The target is a Nudix hydrolase domain-containing protein from Phycisphaerales, possibly a single domain of it.

Target sequence: MPKAAPKDIEFIARGLATNRSRLLVCRNRKHGYCYLPGGHIDPGERAAEALAREFLEETGLTIAVGPFLLASENIFAQRNKPKHEFTALFHVEHADGPWPDPVPSLEDKLAFEWIELAALPESGLLPPTTLAWLMAGGPDQPTNSHEATWISDRQND

Starting binder sequence: MTYKEKYIEEIKKLGKELGLTVKQTDQLIRMLSIFSVGINEQSDDAEKDYKIIFEGIQKHAKRLKQ

The predicted pose of the binder on its target:
């Protein structure tokens, strides 16, 4: 039977927060997967506003949203449900001084963790295309580029 | 010369020391850029922050050769 098309295109803002050699990730406590903090962009909301709102809601922290880094598109199936996601990735900084360690979580299902740069290859950070971008792990990616990256991926074409 | 430029040169030296390809060395330079985006070069802590990032990159690079 043909696979159903996604019902929606989901628009997401995510933040890349670094503290020296460490990267902030959000980890799902139940399933163990991790991803960059952020969430859905509400209608009428700018991506940077959504990112700041989601950070505040999830951690209680106020961020300054910095430069745009990456746009990614991921089309995939999650437990037989088709998904189509657009993600805007921004660099973020803690607005009120140094990052706390640990970053607090206001949501019981989530933990926020600092992952060492050297541990990223084993982190399982989702989506895999974002991890590859962080590692510059695609063999054909340009070096020393200052242009924002566009990544588009569709699983199992 | 900025601290970023200094540590780019240190990464090139590291790549030669470890026998990394040009591509691998460029990947390490990209990692420096990503992890240093928020550093103010004029801050009192800038050099320390870059050094710590470089040390993380060095640890990562040594694992590529294992």
């Amino acid at each position: 039977m043909p696979k159903a098309a996604p019902k929606d295109i989901e628009f997401i803002a995510r933040g890349l927060a670094t503290n020296r050699s460490r990267l902030l990730v959000c980890r799902n406590r139940k399933h163990g997967y991790c991803y960059l903090p952020g969430g859905h962009i509400d209608p009428g909301e700018r991506a940077a506003e959504a990112l700041a709102r989601e950070f505040l809601e999830e951690t209680g922290l106020t961020i300054a949203v910095g430069p745009f880094l990456l746009a990614s598109e991921n089309i995939f199936a999650q437990r037989n449900k088709p998904k189509h996601e657009f993600t805007a990735l921004f660099h973020v900084e803690h607005a009120d001084g140094p990052w706390p360690d640990p970053v607090p979580s206001l949501e019981d299902k989530l933990a926020f963790e600092w992952i060492e740069l050297a541990a990223l290859p084993e982190s399982g950070l989702l989506p895999p295309t974002t991890l590859a971008w962080l590692m510059a792990g695609g063999p054909d990616q340009p070096t020393n580029s200052h242009e924002a990256t566009w990544i588009s991926d569709r699983q199992n074409d | 010369m900025t601290y970023k430029e200094k540590y780019i040169e240190e990464i090139k030296k590291l790549g030669k020391e470890l026998g990394l390809t040009v591509k691998q060395t460029d990947q390490l330079i990209r990692m420096l850029s990503i992890f240093s985006v928020g550093i103010n070069e004029q801050s009192d802590d800038a050099e320390k922050d870059y050094k710590i990032i470089f040390e993380g990159i060095q640890k990562h690079a040594k694992r590529l050769k294992q």

Every structure and binding effect described here is computed rather than measured.

Problem: The starting binder is our parent, the best design so far. What would you expect I34Y, in its second helix, to do to the strength of binding?

Solution: Probably weaken it greatly. The binder's I34 rests against the target's L16, W133 and L134, and with tyrosine no reliable bound structure emerges. A large ring with a hydroxyl may fit poorly where a compact hydrocarbon meets these nonpolar side chains. The parent stays.

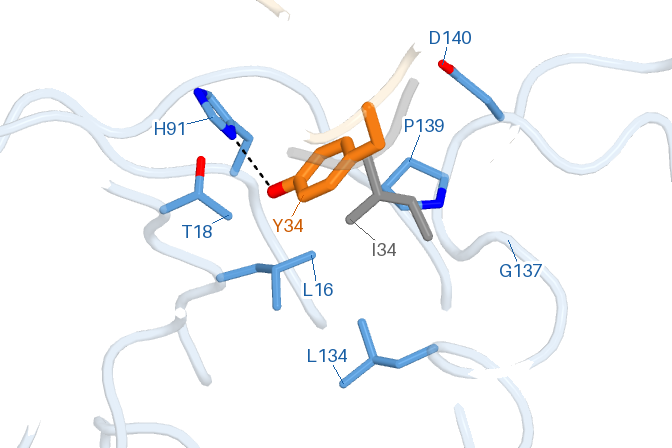
I34Y, with the old side chain gray, the new one orange and target residues blue, including L16, L134 and P139. Throughout, dashed lines are the polar contacts of just the one model drawn; the text follows the consensus of the predictions, so the two can differ.

Problem: Would F35N, at the next position along, compromise the binder's hold on the target?

Solution: Yes, likely severely, so the parent stands. F35 lies against the target's T18, S21, R22, L23, L117 and L120, and makes a backbone hydrogen bond to T18. The asparagine candidate cannot be placed with confidence, presumably because a small polar amide replaces little of the ring's surface.

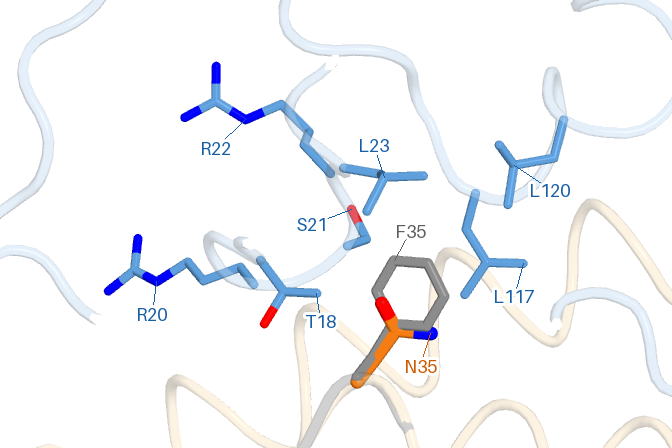
F35N laid onto the parent's pose, near the target's T18, L23 and L117.

Problem: Would Q27F, earlier in the second helix, hurt how this binder sticks?

Solution: Yes, it is predicted to hurt badly. Q27 leans on the target's A136, whereas the phenylalanine version has no convincing pose. A lone alanine may offer too little surface for a bulky aromatic ring. We keep glutamine.

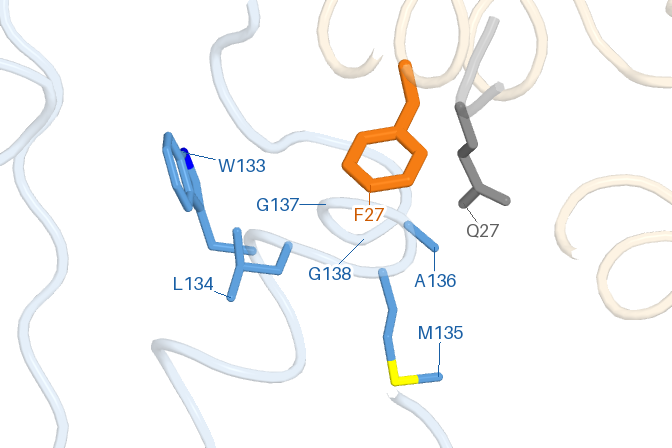
Q27F beside the target's M135, A136 and G137.

Problem: What should F35H do to binding strength, if anything?

Solution: Probably reduce it sharply, and it is not kept. Histidine retains a flat aromatic ring, yet its placement on the target is uncertain. Being smaller and more polar, it seems a poor stand-in for phenylalanine against the target's L23, L117 and L120.

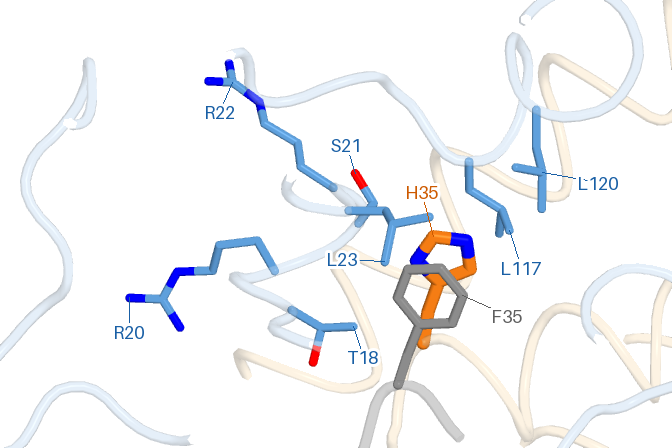
F35H among the target's T18, L23, L117 and L120.

Problem: Is F35Q+K59R likely to loosen the binder's hold?

Solution: Yes, the hold is predicted to be far weaker, and both substitutions are dropped. In the parent, K59 of the third helix touches the target's A118 while F35 covers the patch around L23; the candidate has no dependable pose. Losing the ring is the natural suspect, but the effect of K59R cannot be separated out.

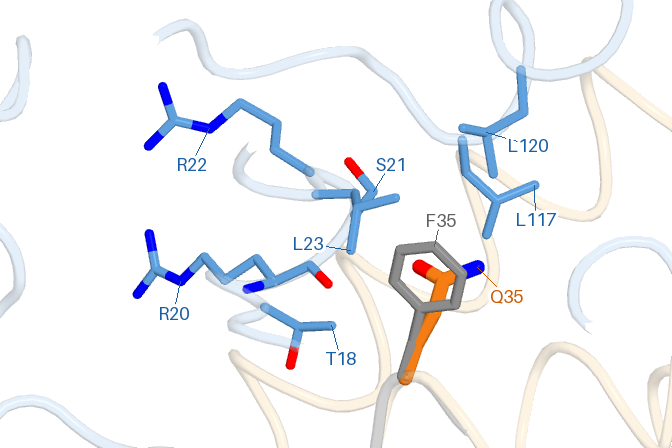
F35Q laid onto the parent's pose, with the target's T18, R22 and L23.

Problem: Would Q27N harm the way the binder sticks?

Solution: No, it likely has no real effect. Asparagine, one carbon shorter, preserves glutamine's contact with the target's A136 and adds a hydrogen bond to that residue's backbone. An amide of either length appears to suit this spot, but the extra bond brings no evident gain, and Q27 remains.

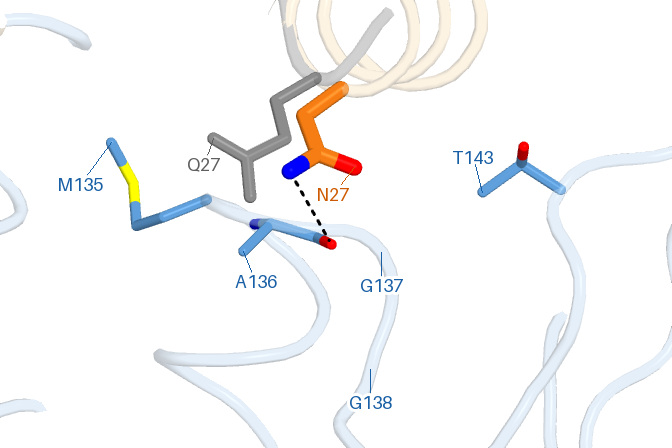
Q27N next to the target's A136 and G137.

Problem: What do you expect R30M+G38Q to do to the strength of binding?

Solution: Probably lower it a great deal. The parent's R30, in the second helix, lies on the target's A136, and its loop residue G38 only grazes the target's H91 and E93. With a charge removed at one site and bulk added at the other, no trustworthy complex appears. Either change could be responsible, and neither is adopted.

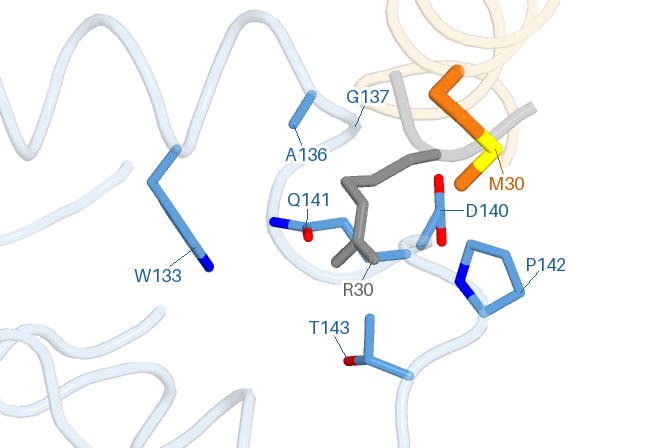
R30M near the target's W133, A136 and D140.

Problem: Would F35L compromise the hold on the target?

Solution: Yes, likely by a wide margin, so the parent is unchanged. Leucine is nonpolar, like the target leucines that F35 touches, yet it yields no well-defined pose. Hydrophobicity alone appears insufficient; the size and flat shape of the ring probably matter too.

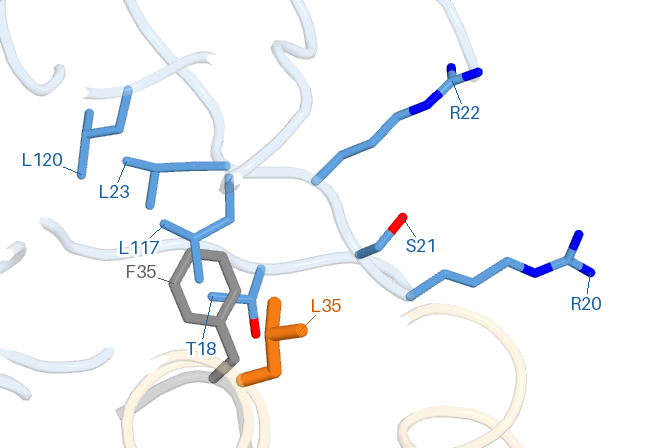
F35L facing the target's L23, L117 and L120.

Problem: Would R30M on its own hurt how the binder sticks?

Solution: Yes, the predicted loss is large, and arginine stays. Methionine gives up the contact with the target's A136 and merely brushes P142. So R30M does damage without G38Q, whose own effect remains unknown. Methionine is long and flexible like arginine, which suggests that the charged, hydrogen-bonding tip is what is missed.

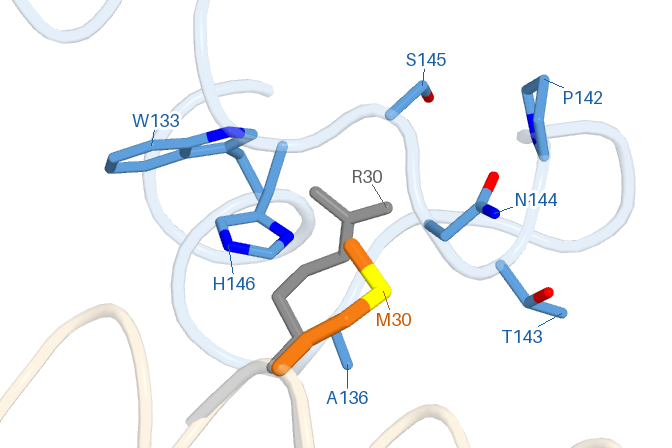
R30M with the target's A136, P142 and T143.

Problem: What would R30T+R63K do to binding, if anything?

Solution: Probably weaken it greatly, and the pair is set aside. Threonine loses the target's A136 and scarcely reaches Q141. In the third helix, K63 reproduces R63's hydrogen bond to the backbone of the target's A118 and its salt bridge with E122. The contacts therefore point toward position 30, though this candidate does not isolate it.

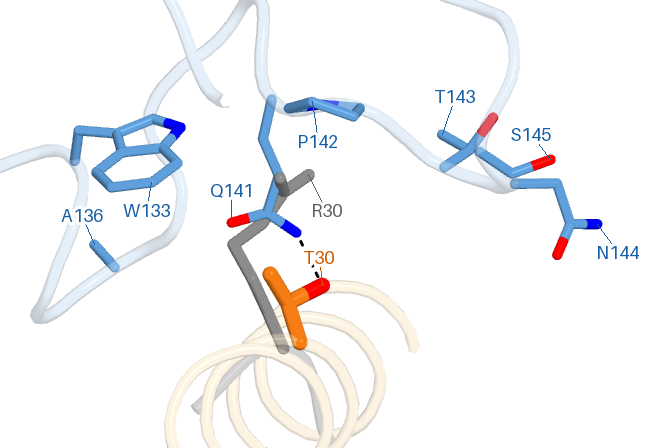
R30T near the target's A136, Q141 and P142.

Problem: Is I34E likely to undermine the binder's hold?

Solution: Yes, likely severely. Isoleucine's packing against the target's L16, W133 and L134 gives way to an unresolved pose. Glutamate would have to shed water to sit among those side chains, a costly step for a charged group. Like tyrosine, it brings polarity to a site that seems to prefer plain hydrocarbon, and I34 is retained.

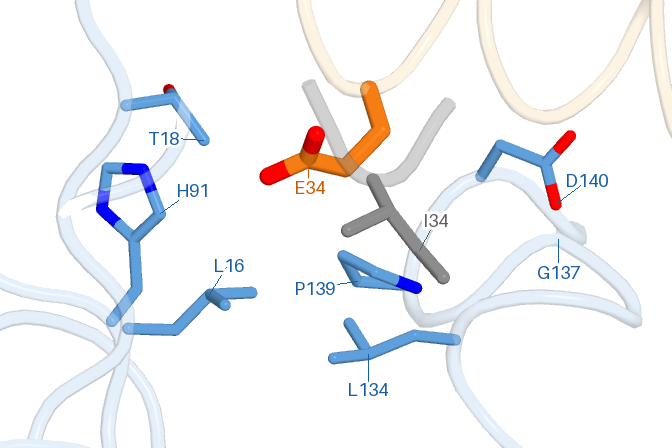
I34E beside the target's L16, L134 and D140.

Problem: Would R30I hurt the binder's grip?

Solution: Yes, it is predicted to hurt a lot, so the parent carries on. Where arginine meets the target's A136, isoleucine leaves no credible bound arrangement. It is shorter and uncharged, consistent with this position needing a long side chain with a positive tip.

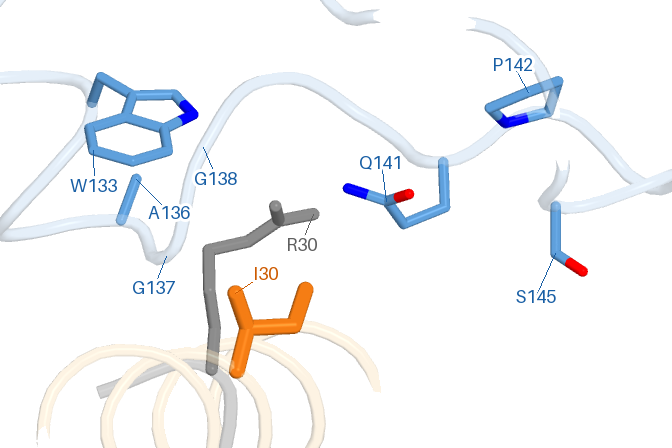
R30I with the target's W133, A136 and G137.

Problem: What would you expect from I57K, in the third helix?

Solution: Probably much weaker binding, and it is discarded. I57 sits against the target's L117, which the binder's M31, F35 and H60 also touch. With lysine the complex becomes uncertain, plausibly because a charge intrudes on this largely nonpolar cluster.

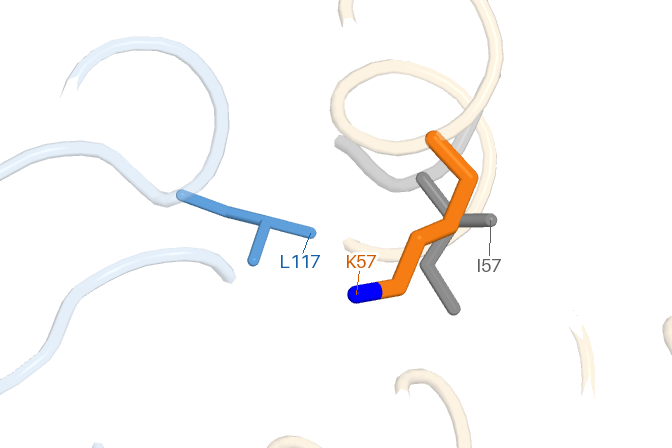
I57K and the target's L117.

Problem: Would R30V+R63K compromise the hold?

Solution: Yes, likely to a large degree, and we keep the parent. Valine still touches the target's A136, so that contact is apparently not enough. K63 keeps the hydrogen bond to the backbone of the target's A118 but here lacks the salt bridge with E122. Both changes may contribute, although every candidate without R30 has fared far worse.

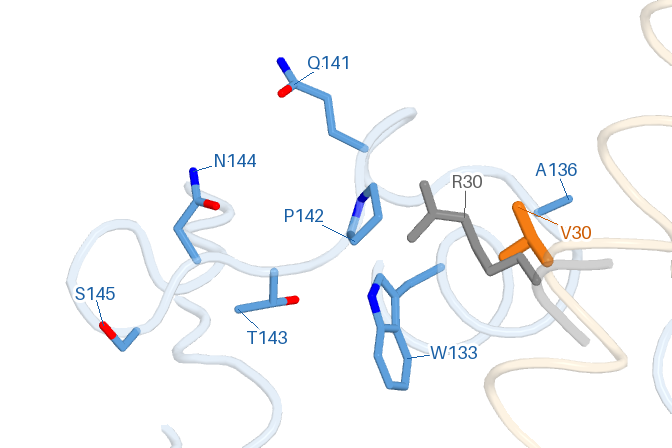
R30V near the target's W133, A136 and P142.

Problem: Would G38S, in the loop after the second helix, hurt how the binder sticks?

Solution: No, it should help. Glycine hardly meets the target's H91 and E93, whereas serine settles against E93. A small polar side chain may fill the gap beside this acidic residue and steady the loop. Meanwhile the binder's I34 trades its contact with the target's W133 for one with P139. This candidate becomes the parent.

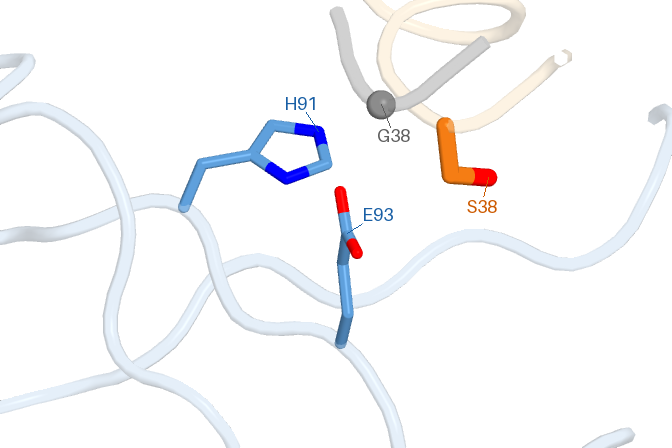
G38S beside the target's H91 and E93.

Problem: With S38 in place, what should V37R+R63K do to the strength of binding?

Solution: Probably strengthen it. In the parent's loop, V37 touches the target's H91; arginine touches both H91 and P67 and reaches E147 to form a salt bridge. K63 keeps R63's links to the target's A118 and E122, while the binder's I34 loses P139. Arginine's length and charge offer a plausible explanation, but neither substitution is tested alone. Both pass into the new parent.

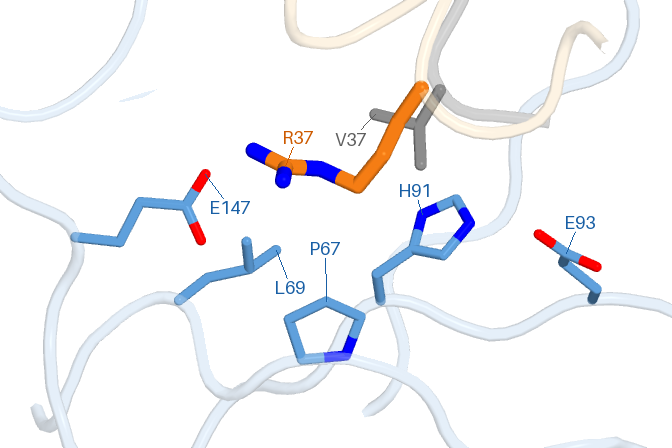
V37R with the target's P67, H91 and E147.

Problem: Would F35H compromise the hold of this updated parent?

Solution: Yes, likely severely, as it does in the starting binder. Here F35 contacts the target's T18, S21, R22 and L117, with its backbone hydrogen bond to T18, and histidine again leaves the pose in doubt. The substitutions gained so far do not seem to make up for the smaller, more polar ring. F35 stays.

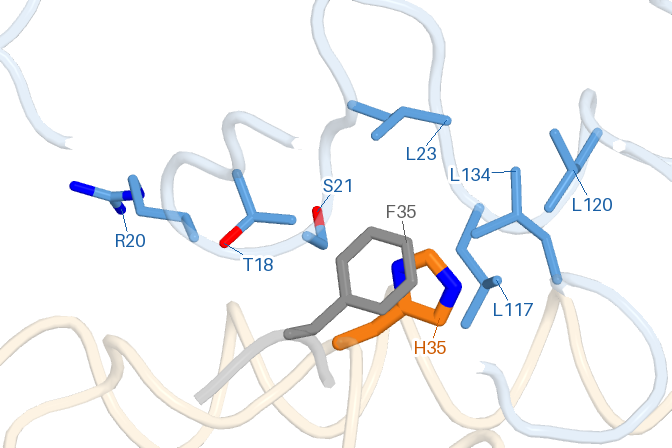
F35H near the target's T18, S21 and L117.

Problem: Would M31L, in the second helix, hurt how the binder sticks?

Solution: No, it is predicted to help, and it joins the parent. Methionine touches the target's L117 and M135, while leucine touches only M135, so the contacts do not explain the gain. Leucine favors helices and has less flexibility to lose on binding, which might contribute.

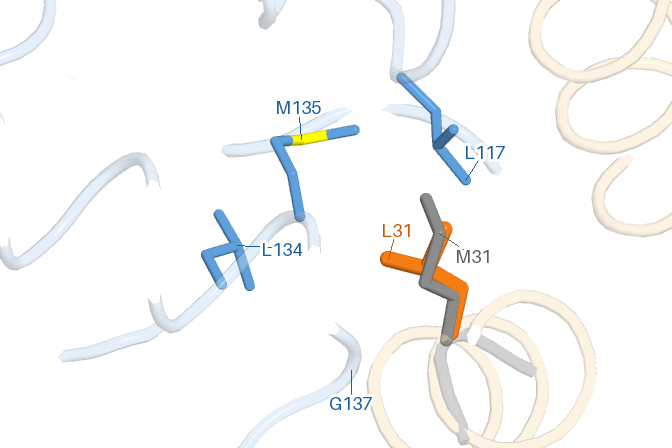
M31L beside the target's L117 and M135.

Problem: What would F35V do to binding strength, if anything?

Solution: Probably weaken it greatly, leaving the parent as it is. The parent's ring spans the target's T18, S21, R22, L23 and L117, and valine gives no reliable pose. As with leucine, a smaller nonpolar side chain probably covers too little of this patch.

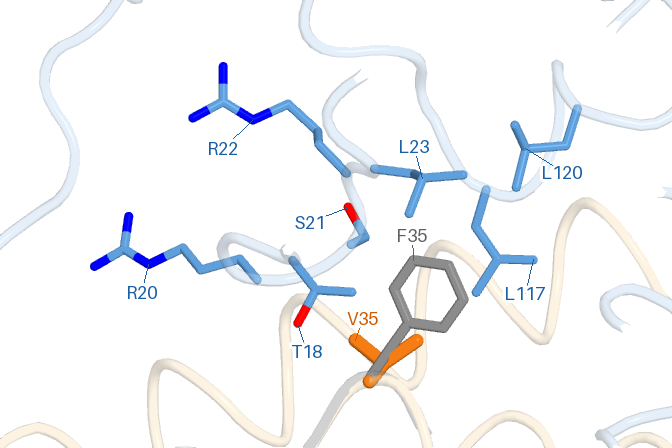
F35V laid onto the parent's pose, near the target's T18, L23 and L117.

The best design overall carries M31L+V37R+G38S+R63K. It is predicted to bind far better than the starting binder, and its interface is modelled with confidence.

Final sequence: MTYKEKYIEEIKKLGKELGLTVKQTDQLIRLLSIFSRSINEQSDDAEKDYKIIFEGIQKHAKKLKQ

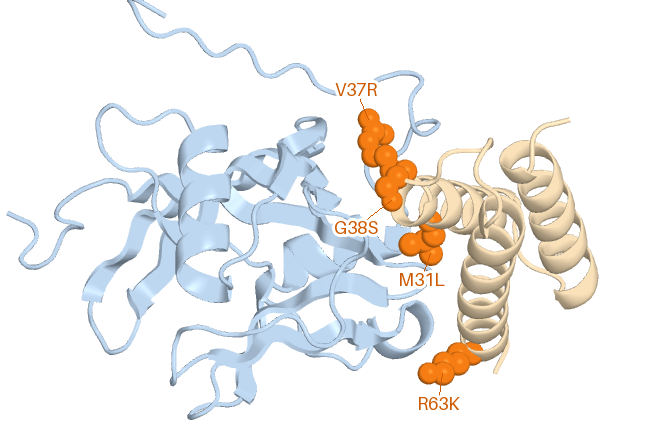
The final complex, with the target pale blue, the binder pale orange and side chains that differ from the start as orange spheres.

What, then, does this target want from a binder? The predictions favor a nonpolar center on the second helix, with phenylalanine at 35 against the target's T18, S21, R22, L23 and L117, isoleucine at 34 against L134, and leucine at 31 against M135. They also favor keeping isoleucine at 57, although it no longer contacts the target directly in the final model.

Around that center they favor polar and charged side chains. In the final model, the binder's R30 hydrogen-bonds to the backbone of the target's A136, G137 and P139 and pairs with D140, which may explain why uncharged replacements fare so poorly. Position 27 accepts glutamine or asparagine. In the loop, serine at 38 meets the target's E93, and arginine at 37 lies on P67 and H91, though its salt bridge with E147 is absent from the final model. On the third helix, either lysine or arginine at 63 can engage the target's A118 and E122. The binder's D49, I52 and I53 meet the target's R20, and its H60 meets L117, A118 and M135, but these positions remain untested.

The predictions argue against smaller or more polar side chains at 35, tyrosine or glutamate at 34, lysine at 57, phenylalanine at 27, and giving up the arginine at 30.